Designing a minibinder against a Bacillota cupin

An exposed patch of strands and loops poses a chemical problem: a binder has to cover scattered nonpolar groups while replacing the water that satisfies the polar groups between them. Such a patch, mixing leucine and valine with amides, aspartates and glycine backbone, was the site on this target, a cupin type-2 domain-containing protein from Bacillota. All structures and binding outcomes here were computed, and none was measured.

Target sequence: MIKTMKGLRTIYYIPSMPPYYYMPMPFPQGQPMQWGSPNIDWRPGEMMPIPLRDYGANPFVVNMRAASRQNNNYRIAWWTGKHLQVTLMSINVGDDIGLEIHPDTDQFLYIEEGQGLVQMGPSKDNLNFVRNATVNSAIVVPAGTWHNVTNTGPTPLKLYTIYAPPHHPFGTVHATKAVAEEEEKGYGQ

Starting minibinder: DDESEEERAARVEKALKILDRAAKKYGLDTKEQRFKQLRQIVKAAVGQGGHLSEEQIDLLAKKRAQ

The binder had 66 residues, so every higher residue number below belongs to the target. In the starting model, binder helix 2 laid Ile41 and Ala44 against target Leu117 and reached Val130 and Asn132 through Gln48. Leu52, in the following loop, rested on target Thr152. Helix 3 ran along target Val93 to Asp95 and also touched Thr152 to Pro154. Each step made substitutions in the running best and was compared with it.

Step 1. With L59I/L60A, computed binding went down sharply. Both positions lay in helix 3. Binder Leu59 had covered target Val93 and Gly94, whereas Ile59 reached only Val93, and Ala60 still touched Gly94 but with a much smaller side chain. Glycine leaves its backbone open to close packing, so thinner cover there probably cost more than a new hydrogen bond from binder Gln56 to the Gly153 backbone repaid.

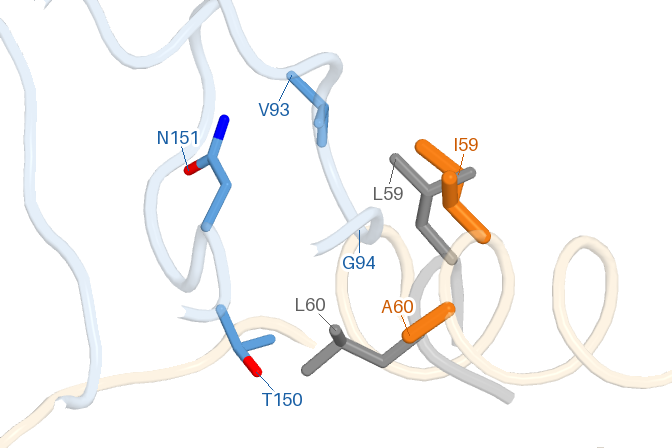
L59I/L60A beside target Val93 and Gly94, with old side chains gray, new ones orange and target residues blue. Each close-up shows one of several predicted models, with close polar atoms joined by dashes; a bond that most other predictions lack is treated as absent in the text.

Step 2. A45T/H51Y was predicted to improve binding and became the running best. In helix 2, Thr45 kept alanine's backbone hydrogen bond to target Asn132 and added packing on Thr152. Tyr51 in the loop only grazed Gln115, as histidine had, while binder Lys63 gained a hydrogen bond to the Val93 backbone. Threonine's extra bulk offered a plausible explanation, although neither substitution was tested alone.

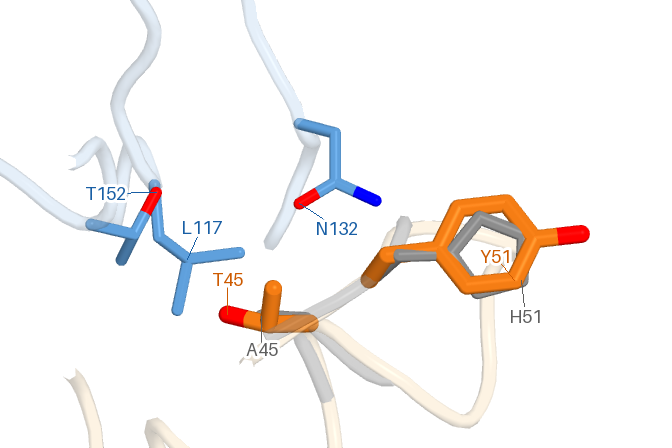
A45T/H51Y with target Leu117, Asn132 and Thr152.

Step 3. L52T/R64Y made the modelled interface deteriorate severely, leaving no reliable placement for the binder. Leu52 had packed on target Thr152, and Arg64 in helix 3 had hydrogen-bonded to the Gly94 backbone. Threonine offers less nonpolar reach than leucine, and tyrosine lacks arginine's charge and flexibility. Either loss could have been responsible.

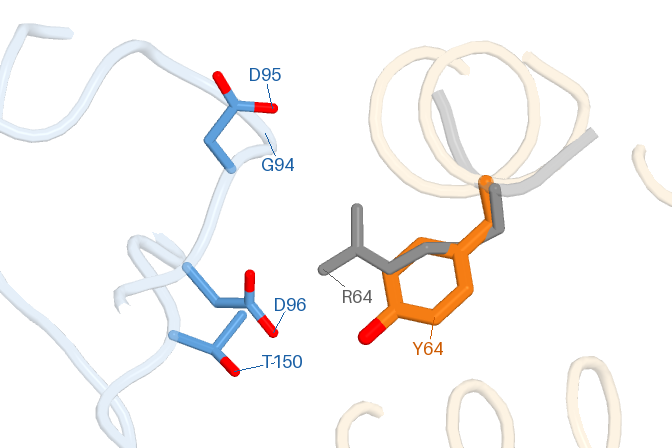
R64Y, laid onto the earlier pose, near target Gly94, Asp95 and Asp96.

Step 4. After I41S/R64T, computed binding fell steeply, and the model could not settle on a pose. Binder Ile41 had packed against target Leu117 and Thr150, a surface poorly suited to a small, polar serine. Threonine at 64 was probably too short to reach the backbone that arginine had contacted, so both helices may have lost their hold.

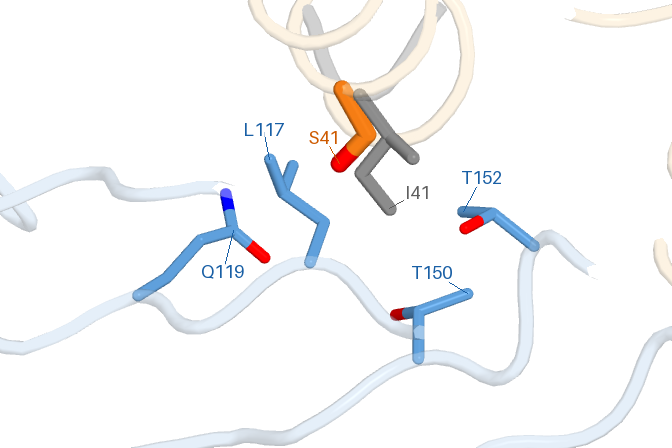
I41S, superimposed on the earlier pose, facing target Leu117, Gln119 and Thr150.

Step 5. L59F/K63R was predicted to impair binding. Phe59 still packed on target Val93 and Gly94, and Arg63 kept both the Gly94 contact and the salt bridge to Asp95. What disappeared was lysine's hydrogen bond to the Val93 backbone. Even with charge and nonpolar character preserved, the bulkier pair may have fitted this stretch less closely.

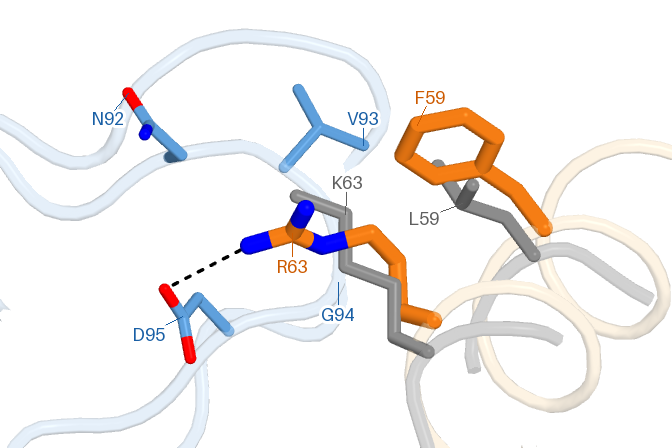
L59F/K63R alongside target Val93, Gly94 and Asp95.

Step 6. Under G50L/L60D, the modelled interface deteriorated badly and no trustworthy pose remained. Binder Gly50 had only brushed target Asn132, but glycine can adopt loop conformations that leucine resists. Asp60 replaced the nonpolar cover on Gly94 with a carboxylate, which is costly to remove from water and may have been repelled by nearby target Asp95.

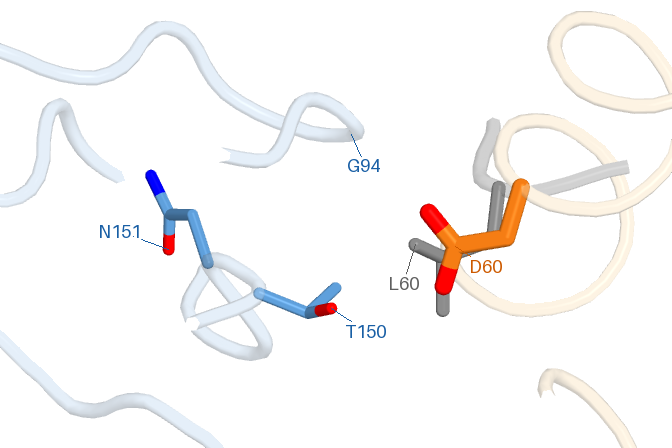
L60D near target Gly94, Thr150 and Asn151.

Step 7. Q48D/Q56N sent computed binding far down. Binder Gln48 had hydrogen-bonded to the backbone of target Val130 and Asn132, whereas Asp48, whose charged side chain cannot donate a hydrogen bond, hardly met Asn132. Asn56 bonded to the Thr152 and Gly153 backbone but gave up glutamine's packing on Gly153 and Pro154. Binder Lys63 also lost its bond to Val93. The new polar contact apparently could not offset these losses.

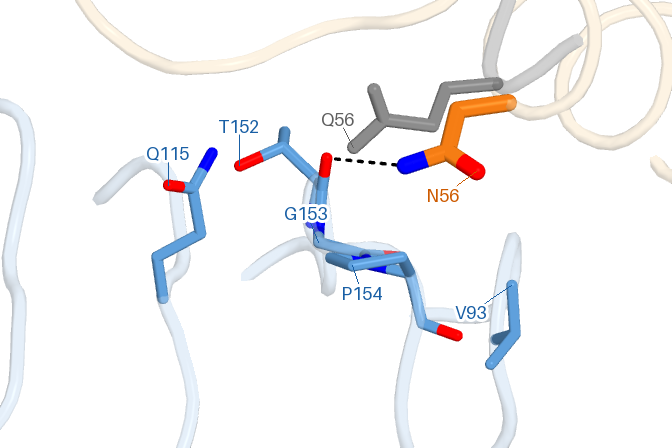
Q56N beside target Thr152, Gly153 and Pro154.

Step 8. I41A/T45F was predicted to impair binding greatly. Ala41 touched target Gln119 instead of Leu117 and Thr150, while Phe45 packed on Leu117 and Asn132, giving up threonine's backbone hydrogen bond and Thr152 contact. The binder shifted. Its Gln33 and Gln37 found partners among target Gln119, Asp125 and Leu127, but Ala44 left Leu117, Gln48 lost the Asn132 backbone and Gln56 came off Gly153. Moving bulk along helix 2 seems to have reseated it unfavorably.

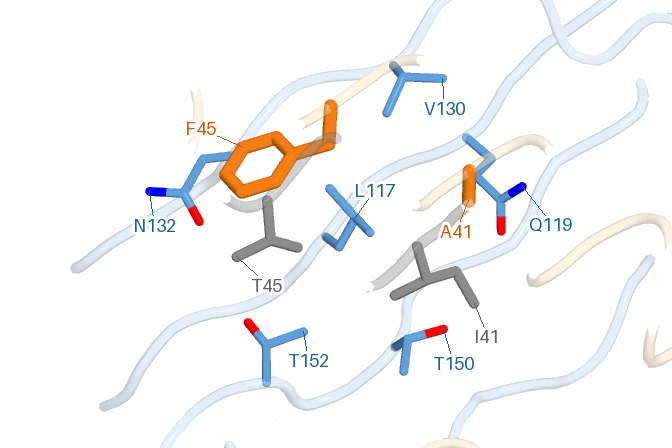
I41A/T45F with target Leu117, Gln119, Asn132 and Thr150.

Step 9. With Q56E/L60V, the modelled interface deteriorated so far that the binder's position became uncertain. Binder Gln56 had hydrogen-bonded to the target Thr152 backbone, and glutamate has the same shape but lacks the amide donor. Valine at 60 offered less reach toward Gly94 than leucine and is less favorable in a helix. Their effects could not be separated.

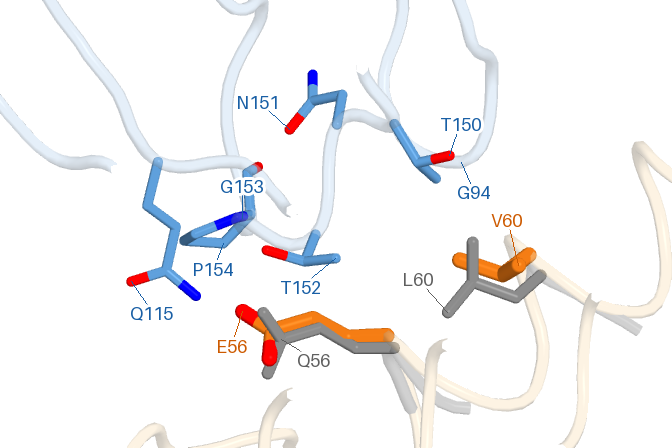
Q56E/L60V near target Gly94, Thr152, Gly153 and Pro154.

Step 10. Computed binding dropped heavily with Q48K/L60W, which yielded no dependable pose. Lysine put a charge where a neutral amide had met the target Val130 and Asn132 backbone, and tryptophan may have been too large to lie against Gly94. Smaller, charged and larger replacements for binder Leu60 had now all fared poorly, suggesting a close fit, though each came with another substitution.

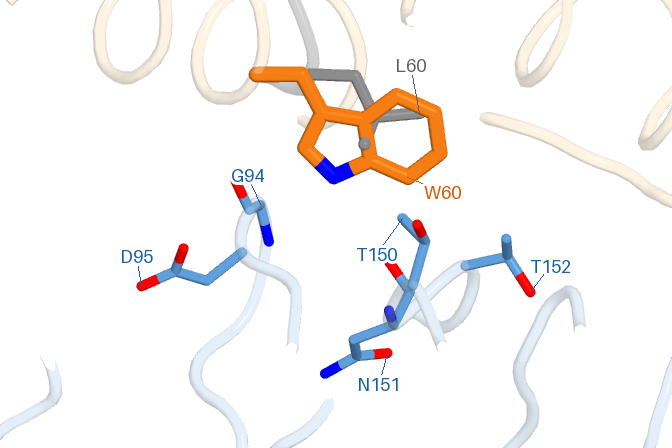
L60W beside target Gly94, Asp95 and Thr150.

Step 11. L52A/R64M brought a large fall in computed binding, with no credible docked arrangement. Alanine removed most of the side chain that had rested on target Thr152. Methionine kept much of arginine's length but could not donate a hydrogen bond to the Gly94 backbone. The same positions had changed in step 3, so at least one of them probably mattered.

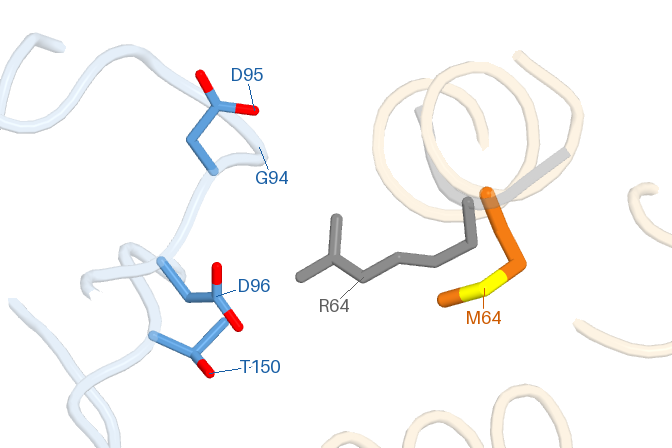
R64M, placed on the earlier pose, near target Gly94, Asp95 and Asp96.

Step 12. With I41V/Q56R, computed binding went up, and this design became the running best. Val41 kept target Leu117 and Thr150 and also touched Gln119. Arg56 packed on Val93 and Pro154, giving up glutamine's Thr152 hydrogen bond and Gly153 contact. Binder Gln33 now packed on Lys124, and Gln37 hydrogen-bonded with Gln119 and the Lys124 backbone. Thr45, Lys63 and Arg64 lost their bonds involving backbone, with Arg64 in this model forming a salt bridge to target Asp96 and a hydrogen bond to Thr150. The slightly smaller valine may have let helix 2 engage along more of its length, but Arg56 could equally have contributed.

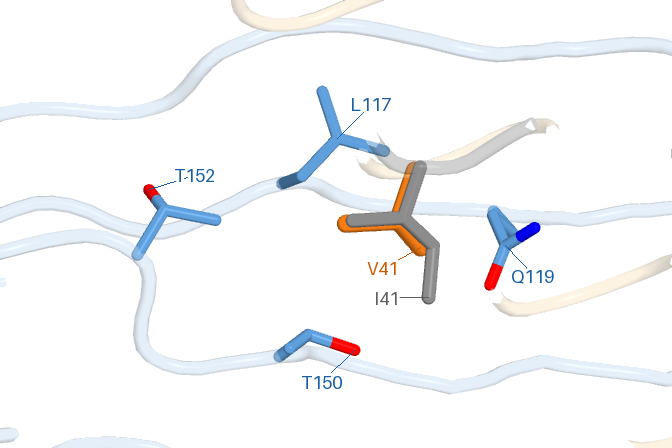
I41V against target Leu117, Gln119 and Thr150.

Step 13. Q40Y/V41A/L59F/R64E was predicted to impair binding severely, and no convincing pose emerged. Binder Gln40 had hydrogen-bonded to target Gln119 and the Leu127 backbone while packing on Val130, an arrangement a rigid tyrosine would struggle to copy. Ala41 offered less to Leu117, Phe59 added bulk over Val93 and Gly94, and Glu64 put a negative charge where arginine had paired with Asp96. No single cause could be assigned.

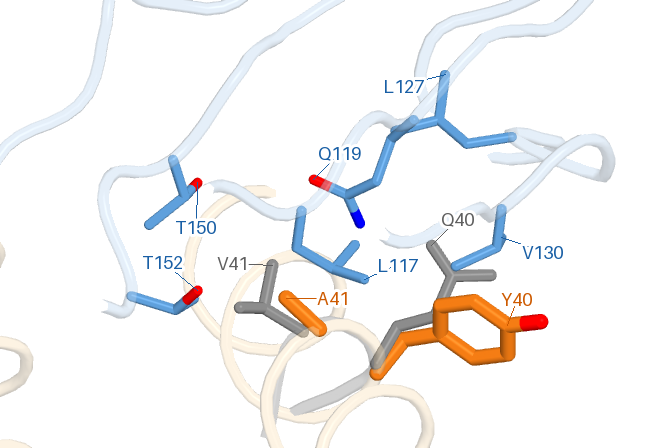
Q40Y/V41A, overlaid on the earlier pose, with target Leu117, Gln119, Leu127 and Val130.

Step 14. The modelled interface deteriorated drastically with A44Q/R56S/L59F/R64M, leaving the pose unresolved. Binder Ala44 had lightly touched target Leu117, Val130 and Asn132, where glutamine may have lacked room. Serine could hardly span Val93 and Pro154 as Arg56 had, Phe59 again enlarged the side chain over Gly94, and methionine could not form the Asp96 salt bridge.

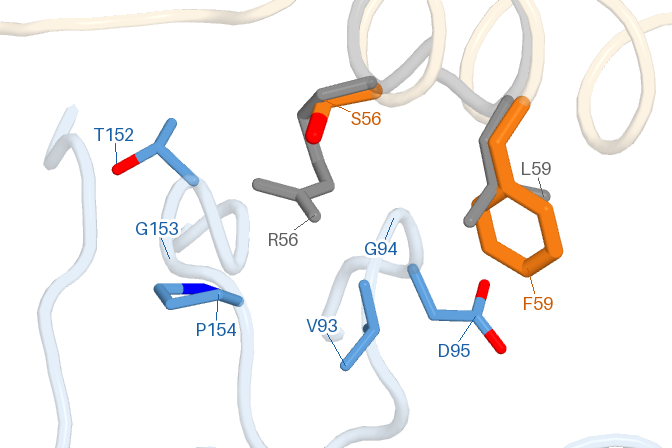
R56S/L59F, set on the earlier pose, near target Val93, Gly94 and Pro154.

Step 15. E5D/K31A/Q48T/Y51E was predicted to improve binding and was carried forward as the running best. Binder position 5 in helix 1 and loop positions 31 and 51 had no lasting target contact before or after. Thr48 kept a hydrogen bond to target Asn132, showing that a short, neutral polar side chain could serve there, and Arg56 added packing on Gly153. These small contact changes did not clearly explain the gain.

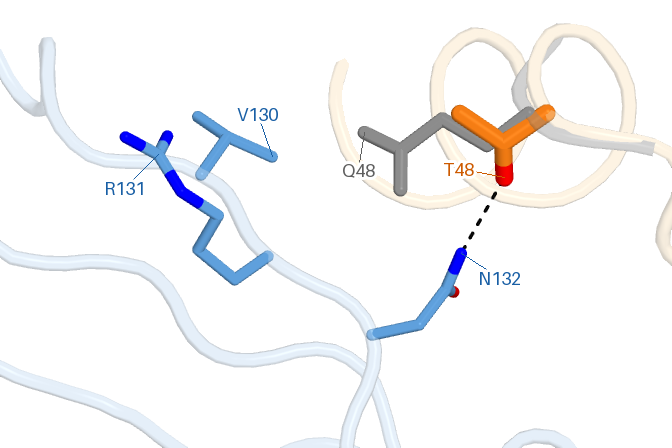
Q48T beside target Val130, Arg131 and Asn132.

Step 16. V41Y/T48V/K63I/R64E drove computed binding far down, and the binder could not be placed reliably. Tyrosine probably crowded the space valine had occupied against target Leu117, Gln119 and Thr150. Val48 lacked threonine's hydroxyl for bonding to Asn132. Ile63 removed a positive charge from the side chain packed on Gly94 and Asp95, and Glu64 would be expected to repel Asp96.

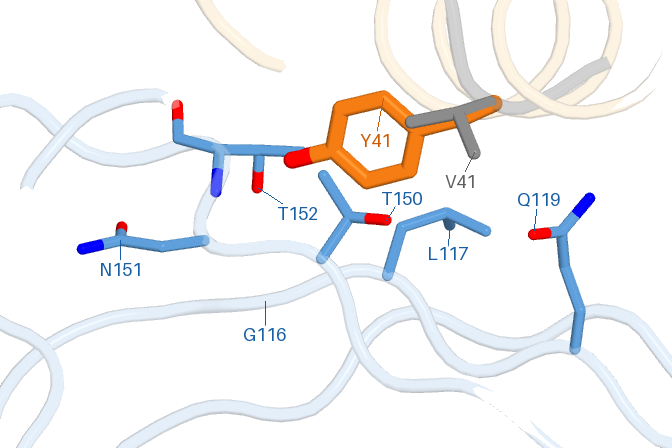
V41Y, mapped onto the earlier pose, facing target Leu117, Gln119 and Thr150.

The best design overall came from step 15 and carried E5D/K31A/I41V/A45T/Q48T/H51E/Q56R relative to the start. Its predicted binding was far better than that of the starting design, and its interface was modelled with confidence.

Final minibinder: DDESDEERAARVEKALKILDRAAKKYGLDTAEQRFKQLRQVVKATVGTGGELSEERIDLLAKKRAQ

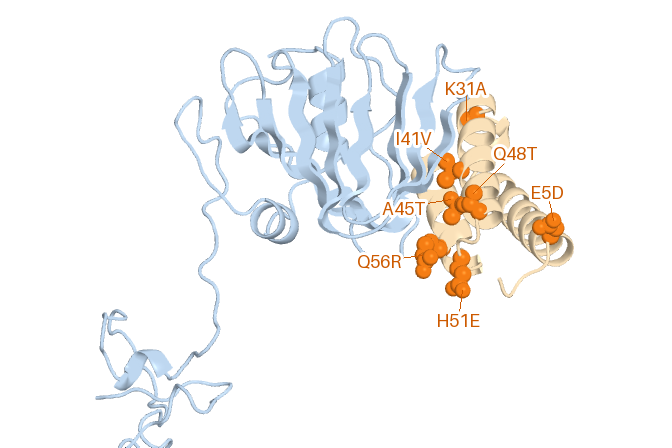
The final complex, with the target pale blue, the binder pale orange and side chains that differ from the start as orange spheres.

What the predictions favored had to be inferred from grouped substitutions. On helix 2, they favored a medium, branched nonpolar residue, valine or isoleucine, at binder position 41 against target Leu117 and Thr150, with a small Ala44 nearby and Thr45 on Thr152. Neutral polar groups flanked this core: Gln33, Gln37 and Gln40 along target Gln119 and Lys124 to Leu127, and threonine or glutamine at 48 for Asn132.

Beyond that helix, the predictions favored leucine at binder position 52 on target Thr152, a long side chain at 56 against Pro154, and leucines at 59 and 60 over Val93 and Gly94. Positively charged Lys63 and Arg64 suited target Asp95 and Asp96, and every design that replaced Arg64 lost its reliable pose. The models argued against tiny or aromatic residues at 41, phenylalanine at 45 or 59, charge at 48, acidic residues at 56, 60 or 64, and replacing the leucines that covered the target's exposed loop and backbone.